# A Nanobody Against a PH Domain-Containing Protein: Reading an Interface Residue by Residue

The most distinctive feature of this site was a tryptophan displayed on a target helix, a broad aromatic surface within reach of the binder's longest loop. The target was a PH domain-containing protein from Desulfocapsaceae, and the sequence shown may be only one domain of it. The binder was a nanobody, a single antibody domain that contacts its target mainly through three loops, CDR1 to CDR3. None of the proteins described here was ever made or tested: structures and binding effects alike were computed.

Target sequence: MKIFIGITQNQEEIQRLLTYQGGTKDSLTELGPFLSQEDALLWLNHLKEKIRNLEELSSMENTSKDGGWYGFTFEQI

Starting nanobody, the first parent sequence: QVQLQESGGGLVQTGGSLRLSCKASGRSISSFTMAWSRQAPGKQREFVASIRPGSGRTYYSGSVKGRFTVSRDNAKETVYLQMNDLKPEDSAVYYCAAYDSSSGFSTLNNMDYWGRGTQVTVSS

The predicted pose of the binder on its target:
Amino acid sequence: MKIFIGITQNQEEIQRLLTYQGGTKDSLTELGPFLSQEDALLWLNHLKEKIRNLEELSSMENTSKDGGWYGFTFEQI
Amino acid sequence: QVQLQESGGGLVQTGGSLRLSCKASGRSISSFTMAWSRQAPGKQREFVASIRPGSGRTYYSGSVKGRFTVSRDNAKETVYLQMNDLKPEDSAVYYCAAYDSSSGFSTLNNMDYWGRGTQVTVSS
Repeated sequence: MKIFIGITQNQEEIQRLLTYQGGTKDSLTELGPFLSQEDALLWLNHLKEKIRNLEELSSMENTSKDGGWYGFTFEQI
Repeated sequence: QVQLQESGGGLVQTGGSLRLSCKASGRSISSFTMAWSRQAPGKQREFVASIRPGSGRTYYSGSVKGRFTVSRDNAKETVYLQMNDLKPEDSAVYYCAAYDSSSGFSTLNNMDYWGRGTQVTVSS
């Protein structure tokens, strides 16, 4: 079992990533919008420290510190 | 324990301005992260703006950045949203929310207190 994690400012991207990676729809968890990029990154790093076997999907190389970020996880069996 | 009441909504023409207020009672909001969100009929609730306690750092959604300004006056227990250059797509019910930042990271899904909302309608 592989668990994918990421953050994005484009919530519609989550469905595309789920489909592309062959993730199970019932395993999809979405969180957000975060009130700042910092909050989204704190969440992301917190889970990366606690859970093994996470694969991080591409994060935006974006310097925006504003809100409107969404976090997600899904499983590929 | 915290009650939030929004006011200042109404009908305004495209290009106009409004200032929303969010009055808090019960407990001081000086240590809370405060946020504005909005929801139009048939659409998901969306983040608009937030303001941190202490530093007062502000954050905005991309759709409102440069047009809206969030601010707070802790002495009056009030948060404001100044909305300039309003567009029809800004029409929504606007909600004020408060988050006790000692609990971790903040999202619209984990806000501790919500107001009842105030309607903003922007005519063409």

Numbering runs sequentially along each chain and follows no antibody scheme. The tryptophan was target Trp43, on a helix that also presented Glu38, Asp39, Leu42 and His46. Beside it ran a loop, Gly32 to Ser36, rich in apolar side chains, and a second loop, Lys65 to Gly68, lay at the edge. In the starting model, binder Phe105 in CDR3 lay against Asp39 and Trp43, while its neighbors Ser106 to Asn109 followed the apolar loop. Arg52 in CDR2 formed a salt bridge with Asp39. Tyr59, Tyr60 and Lys65 of the binder met the second loop.

## 1. Leucine in place of Ala35

This variant carried leucine in place of Ala35, in CDR1. Against the parent sequence, it was predicted to lose on affinity. Ala35 had only grazed target Leu35, and with leucine the model gave no placement that could be trusted. Both side chains are apolar, so the likelier difficulty was size: the longer chain may not have fitted there. The parent sequence stayed unchanged.

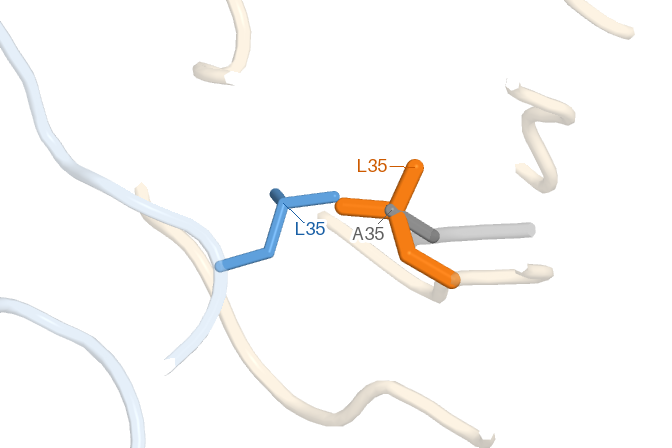
Close-up of leucine in place of Ala35, with the old side chain in gray, the new one in orange and target Leu35 in blue. The close-ups each come from a single predicted structure, whose polar contacts are dashed; the discussion ignores those that don't recur across predictions.

## 2. Tryptophan in place of Phe105

The next substitution put tryptophan in place of Phe105, in CDR3. The predicted affinity of the binder for the target increased by a large margin over the parent sequence. Phenylalanine had touched Asp39 and Trp43. Tryptophan kept both and also reached Phe34, Leu42 and His46. A larger aromatic surface probably suited this largely apolar and aromatic patch better. The variant became the new parent sequence.

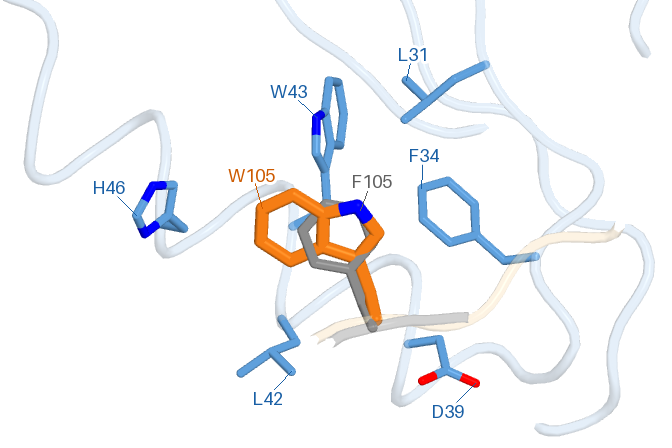
Close-up of tryptophan in place of Phe105, with target Leu31, Phe34, Asp39, Leu42, Trp43 and His46.

## 3. Tryptophan in place of Pro53

Tryptophan then took the place of Pro53, in CDR2. Binding to the target was predicted to be improved, by a plain margin. Neither side chain made a steady contact with the target, so any benefit had to be indirect. In the new model, neighboring Arg52 gained a salt bridge with Glu38, while Leu108 lost its packing against target Leu35. The added charge pairing may have helped, but the contacts do not settle the matter. This variant was carried forward as the parent sequence.

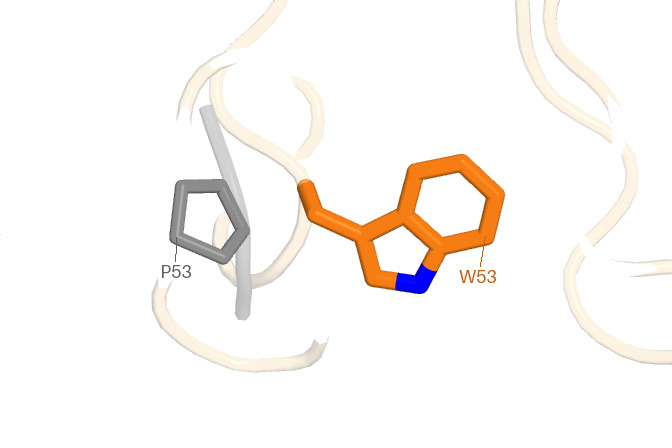
Close-up of tryptophan in place of Pro53, where no target residue is close enough to be drawn.

## 4. Tyrosine in place of Trp105

Position 105 was revisited with tyrosine in place of Trp105. Against the parent sequence, the tyrosine variant was predicted to lose on affinity. Tyrosine still met Phe34, Asp39 and Trp43 and picked up Leu31, but it no longer touched Leu42 or His46. Its smaller ring probably covered less of the helix. The parent sequence kept its tryptophan.

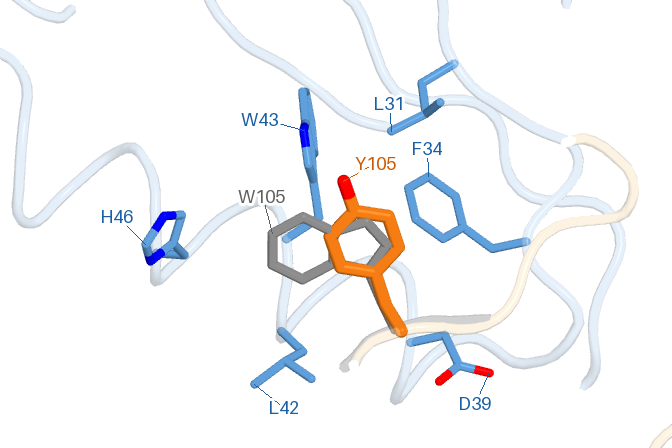
Close-up of tyrosine in place of Trp105, with target Leu31, Phe34, Asp39, Leu42, Trp43 and His46.

## 5. Proline in place of Thr107

This variant had proline in place of Thr107, in CDR3. Its predicted affinity for the target decreased sharply relative to the parent sequence. Thr107 had lain against Gly32 and Phe34, and the proline variant yielded no dependable model of the complex. Proline's rigid ring restricts the backbone, which may have disturbed a loop whose neighbors held the target through hydrogen bonds. The parent sequence was retained.

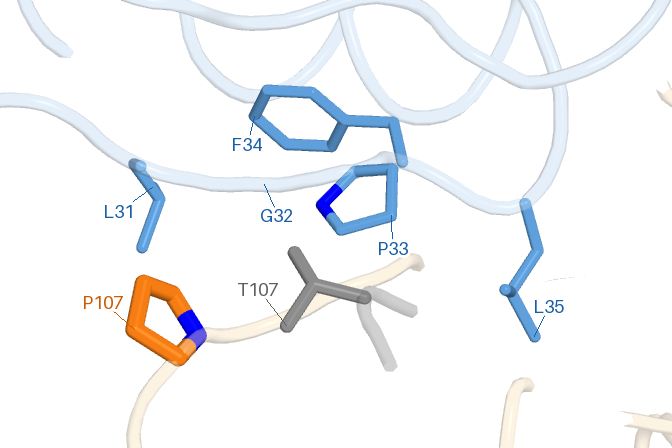
Close-up of proline in place of Thr107, laid onto the earlier design's pose, with target Leu31, Gly32, Pro33, Phe34 and Leu35.

## 6. Asparagine in place of Gly104

Asparagine replaced Gly104, just before the tryptophan in CDR3. Binding to the target was predicted to be impaired. Glycine had come only marginally near Asp39 and Leu42; asparagine had a similarly faint contact with Leu42 alone. Elsewhere, Phe47 gained packing against Pro33, which did not make up the difference. A polar side chain probably had little to offer beside apolar Leu42. The substitution was not carried forward.

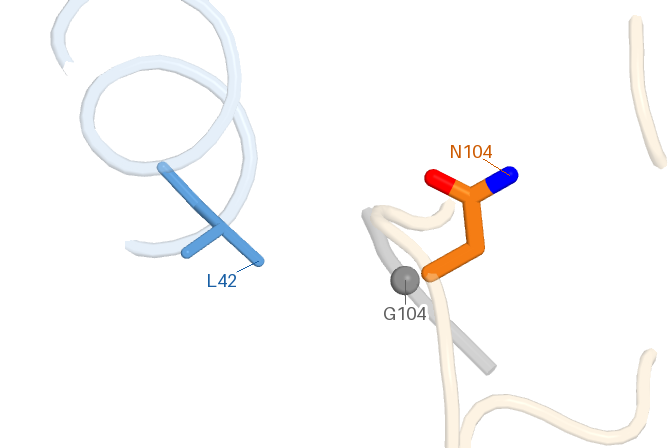
Close-up of asparagine in place of Gly104, with target Leu42.

## 7. Aspartate in place of Trp105

A third substitution at this position set aspartate in place of Trp105. Against the parent sequence, the aspartate variant was predicted to lose on affinity, and heavily. The tryptophan had covered Phe34, Asp39, Leu42, Trp43 and His46; with aspartate, no reliable pose emerged. A small, negatively charged side chain probably could not replace that aromatic surface, least of all next to the target's own Asp39. Trp105 remained in the parent sequence.

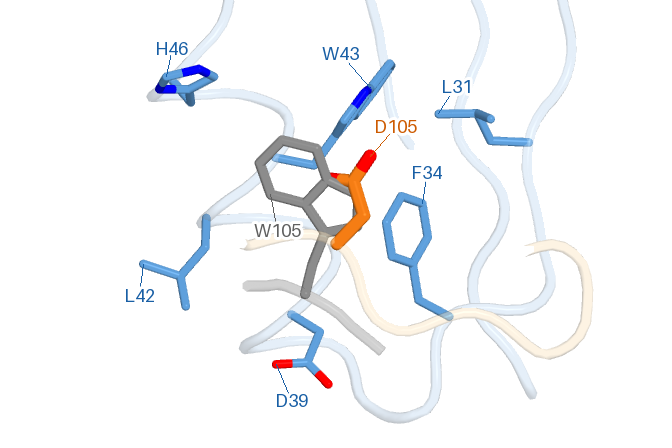
Close-up of aspartate in place of Trp105, with target Leu31, Phe34, Asp39, Leu42, Trp43 and His46.

## 8. Aspartate in place of Tyr59

Aspartate was next placed at Tyr59, in CDR2. The predicted affinity of the binder for the target decreased by a large margin against the parent sequence. Tyr59 had packed against Ser36 and Asp66 and hydrogen-bonded to Glu38; aspartate kept only Ser36. Phe47 also lost Gly67, and Tyr60 lost its backbone hydrogen bond to Asp66, although Thr107 gained Pro33. A negative charge was probably unwelcome so near Glu38 and Asp66. The parent sequence went forward with its tyrosine.

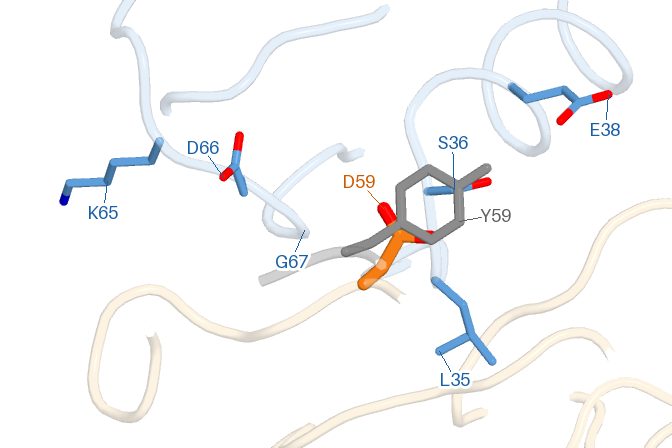
Close-up of aspartate in place of Tyr59, with target Leu35, Ser36, Glu38, Lys65, Asp66 and Gly67.

## 9. Asparagine in place of Ser106

Here asparagine stood in place of Ser106, in CDR3. Binding to the target was predicted to be severely impaired. Asparagine preserved much of what serine did: the backbone pairing with Leu35, the packing there and a side-chain hydrogen bond to Asp39. It lost the backbone hydrogen bond to Asp39, and Arg52 lost its salt bridge with Glu38, while Thr107 gained Pro33. The larger side chain may have shifted the loop slightly. Ser106 stayed in the parent sequence.

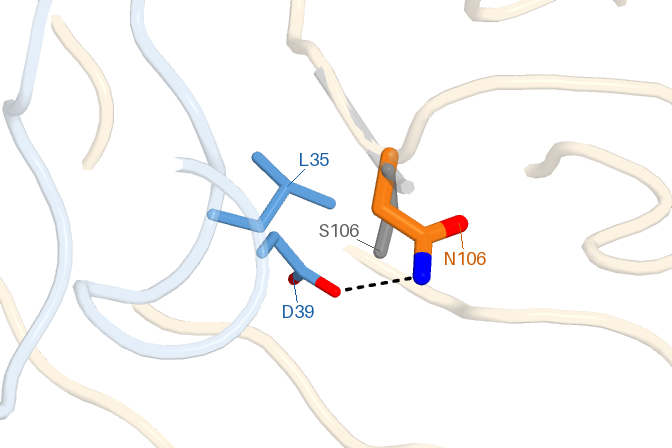
Close-up of asparagine in place of Ser106, with target Leu35 and Asp39.

## 10. Arginine in place of Tyr99

Arginine replaced Tyr99, at the start of CDR3. Against the parent sequence, the arginine variant was predicted to win on affinity, by a plain margin. Neither residue had a steady contact with the target. The changes appeared elsewhere: Ala35 now packed against target Leu35, and Phe47 and Thr107 both reached Pro33. These extra apolar contacts are consistent with the prediction, but they do not show how arginine brought it about. The variant became the parent sequence.

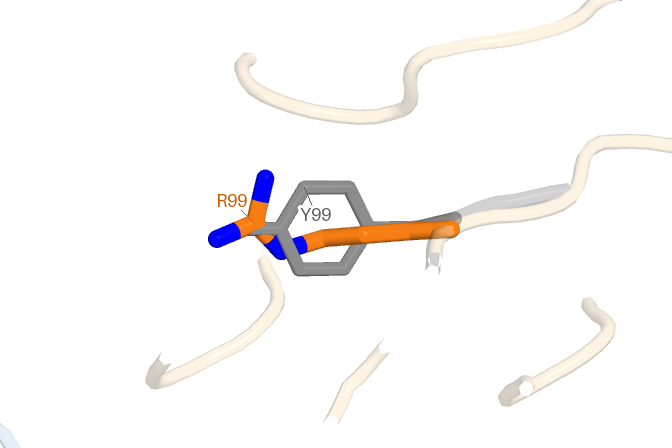
Close-up of arginine in place of Tyr99, where no target residue is close enough to be drawn.

## 11. Lysine in place of Arg57

Lysine took the place of Arg57, in CDR2. The predicted affinity for the target was maintained, about level with the parent sequence. Arg57 had made no steady contact, whereas lysine formed a salt bridge with Glu38. Because Arg52 already paired with that glutamate, a second positive charge may have added little. With no gain predicted, the parent sequence was left as it was.

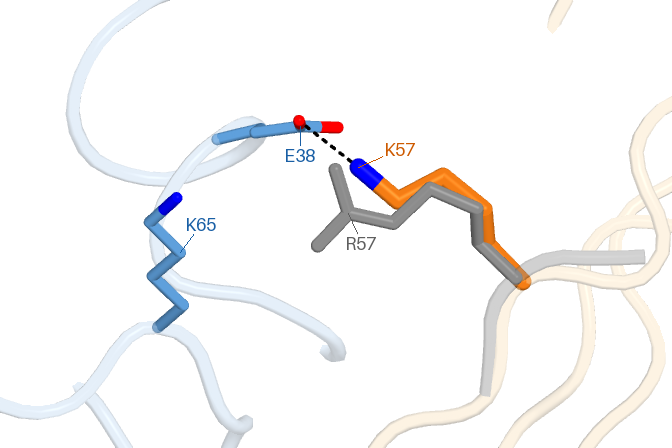
Close-up of lysine in place of Arg57, with target Glu38 and Lys65.

## 12. Aspartate in place of Leu108

Aspartate was substituted for Leu108, in CDR3. Binding to the target was predicted to be impaired. The backbone pairing with Pro33 survived, as did packing against that residue, but contact with Leu35 was lost, both from position 108 and from Ala35. A charged side chain was probably a poor match for this apolar stretch of the target. Leu108 was kept in the parent sequence.

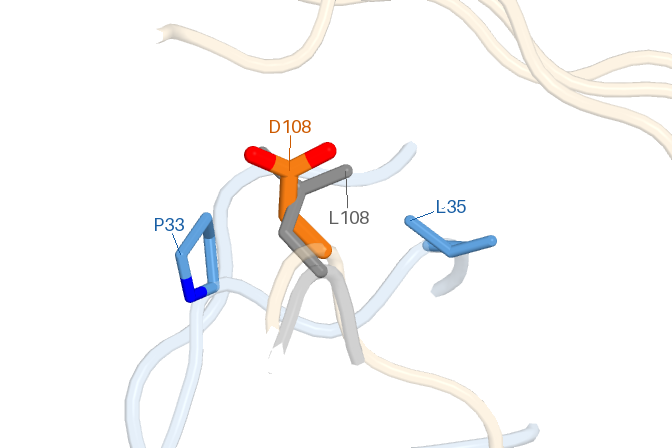
Close-up of aspartate in place of Leu108, with target Pro33 and Leu35.

## 13. Isoleucine in place of Ser106

Position 106 was tried again, with isoleucine in place of Ser106. Against the parent sequence, the isoleucine variant was predicted to lose on affinity by a wide margin. Serine had paired with Leu35 through its backbone, packed against it, and made a backbone hydrogen bond to Asp39. With isoleucine, the complex could not be modelled with confidence. As with asparagine, greater bulk may have been the problem. The parent sequence retained its serine.

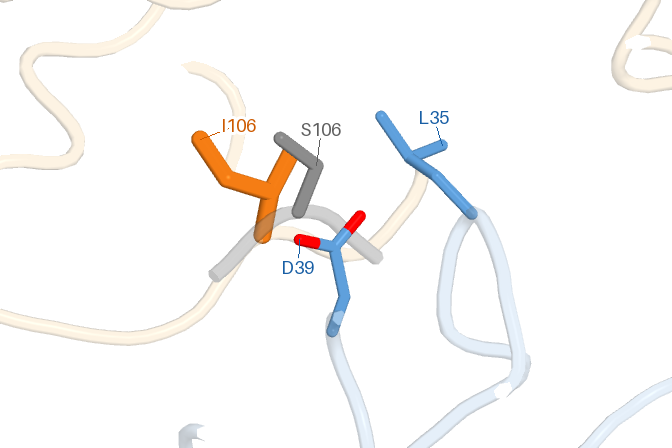
Close-up of isoleucine in place of Ser106, with target Leu35 and Asp39.

## 14. Lysine in place of Thr58

This variant had lysine in place of Thr58, in CDR2. The predicted affinity of the binder for the target was maintained relative to the parent sequence. Threonine had made only a marginal approach to Asp66, and lysine did no more. Despite the opposite charges, no salt bridge appeared, which fits the lack of a predicted effect. The parent sequence was not altered.

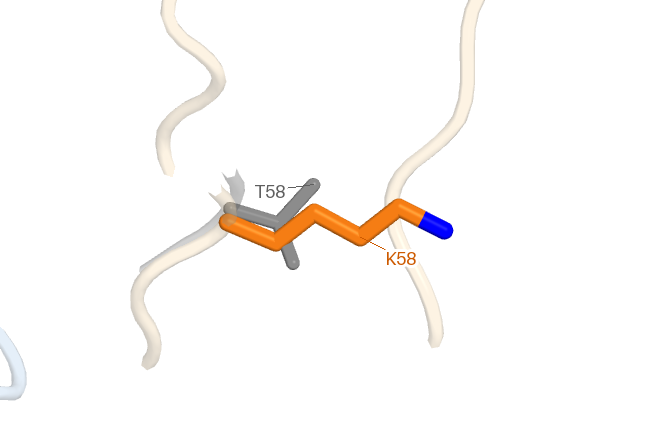
Close-up of lysine in place of Thr58, where no target residue is close enough to be drawn.

## 15. Phenylalanine in place of Met111

Phenylalanine replaced Met111, near the end of CDR3. Binding to the target was predicted to be strongly impaired. Both side chains packed against target Leu35, so the direct contact looked intact. The losses lay around it: Ala35 left Leu35, Ser50 lost its hydrogen bond to the Leu35 backbone, and Arg52 lost its salt bridge with Glu38. Tyr59 gained contact with Leu35. The stiffer aromatic ring may have displaced these neighbors. Met111 stayed in the parent sequence.

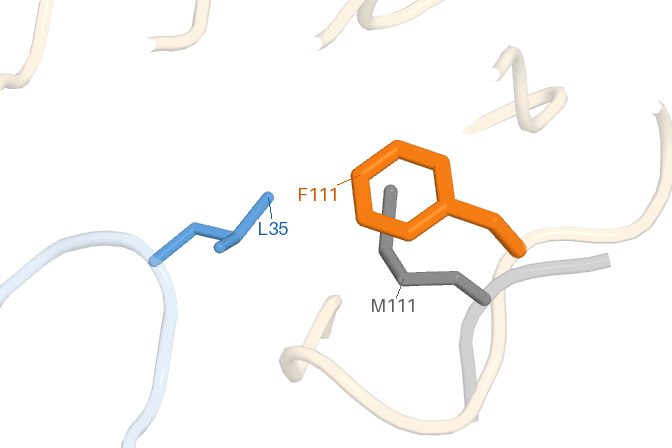
Close-up of phenylalanine in place of Met111, with target Leu35.

## 16. Tryptophan in place of Leu108

The last variant set tryptophan in place of Leu108. Against the parent sequence, it was predicted to lose on affinity by a large margin. Leucine had packed against Pro33 and Leu35 and paired with the Pro33 backbone; the tryptophan variant gave no trustworthy pose. Though apolar enough for the site, tryptophan was probably too large for it. The parent sequence therefore stood.

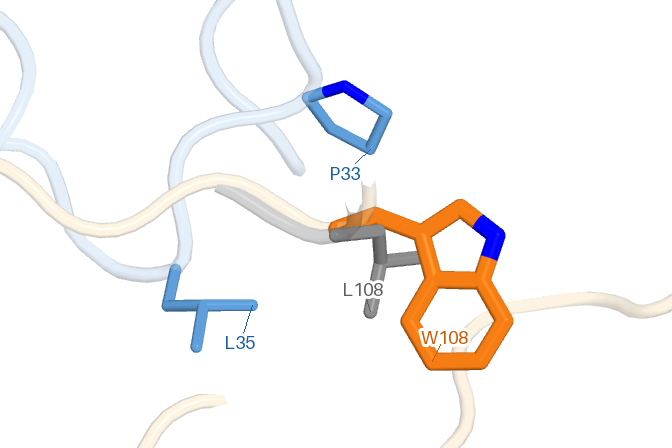
Close-up of tryptophan in place of Leu108, with target Pro33 and Leu35.

## The overall best design

The best design by prediction was the parent sequence established with arginine at position 99. It differed from the starting nanobody by tryptophan in place of Phe105, tryptophan in place of Pro53 and arginine in place of Tyr99, and its predicted affinity was far higher than that of the start.

Final sequence: QVQLQESGGGLVQTGGSLRLSCKASGRSISSFTMAWSRQAPGKQREFVASIRWGSGRTYYSGSVKGRFTVSRDNAKETVYLQMNDLKPEDSAVYYCAARDSSSGWSTLNNMDYWGRGTQVTVSS

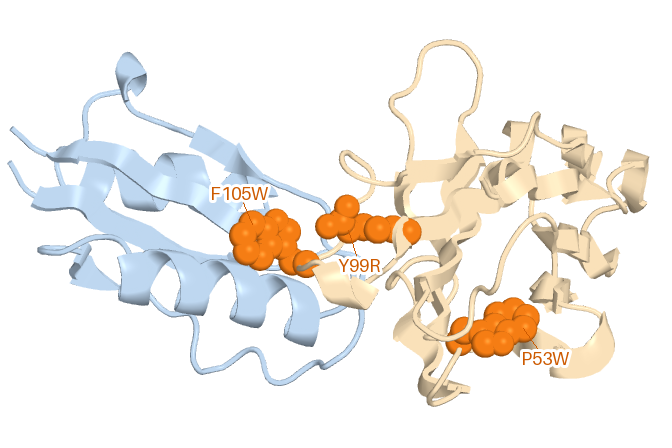
The whole final complex, with the target in pale blue, the binder in pale orange and the side chains that differ from the start as orange spheres.

## What this target wants from a binder

The predictions favored a large aromatic side chain at binder position 105, facing Trp43, Leu42, His46 and Phe34. Tryptophan ranked above both phenylalanine and tyrosine, and aspartate fared very badly. Along the apolar loop, they favored a medium-sized apolar residue at 108, where leucine met Pro33 and Leu35 and both a charge and a much larger ring were predicted to weaken binding. They favored small serine at 106, threonine over proline at 107, and methionine over phenylalanine at 111.

At the acidic edge, the predictions favored tyrosine at 59 and disfavored aspartate there. Arg52 paired with Glu38 and Asp39 in the final model, though it was never substituted, so its own importance remains an inference. More positive charge was not automatically useful: lysine at 57 or 58 was predicted to change little. Small residues were also preferred at 35 and 104, over the single alternative tried at each.

Tryptophan at 53 and arginine at 99 were favored without touching the target steadily, so they are better taken as observations about this binder than as rules for the site. What the predictions advise avoiding is clearer: acidic side chains at 59, 105 and 108, and added bulk where the CDR3 loop lies close against the target, at 106 and 108.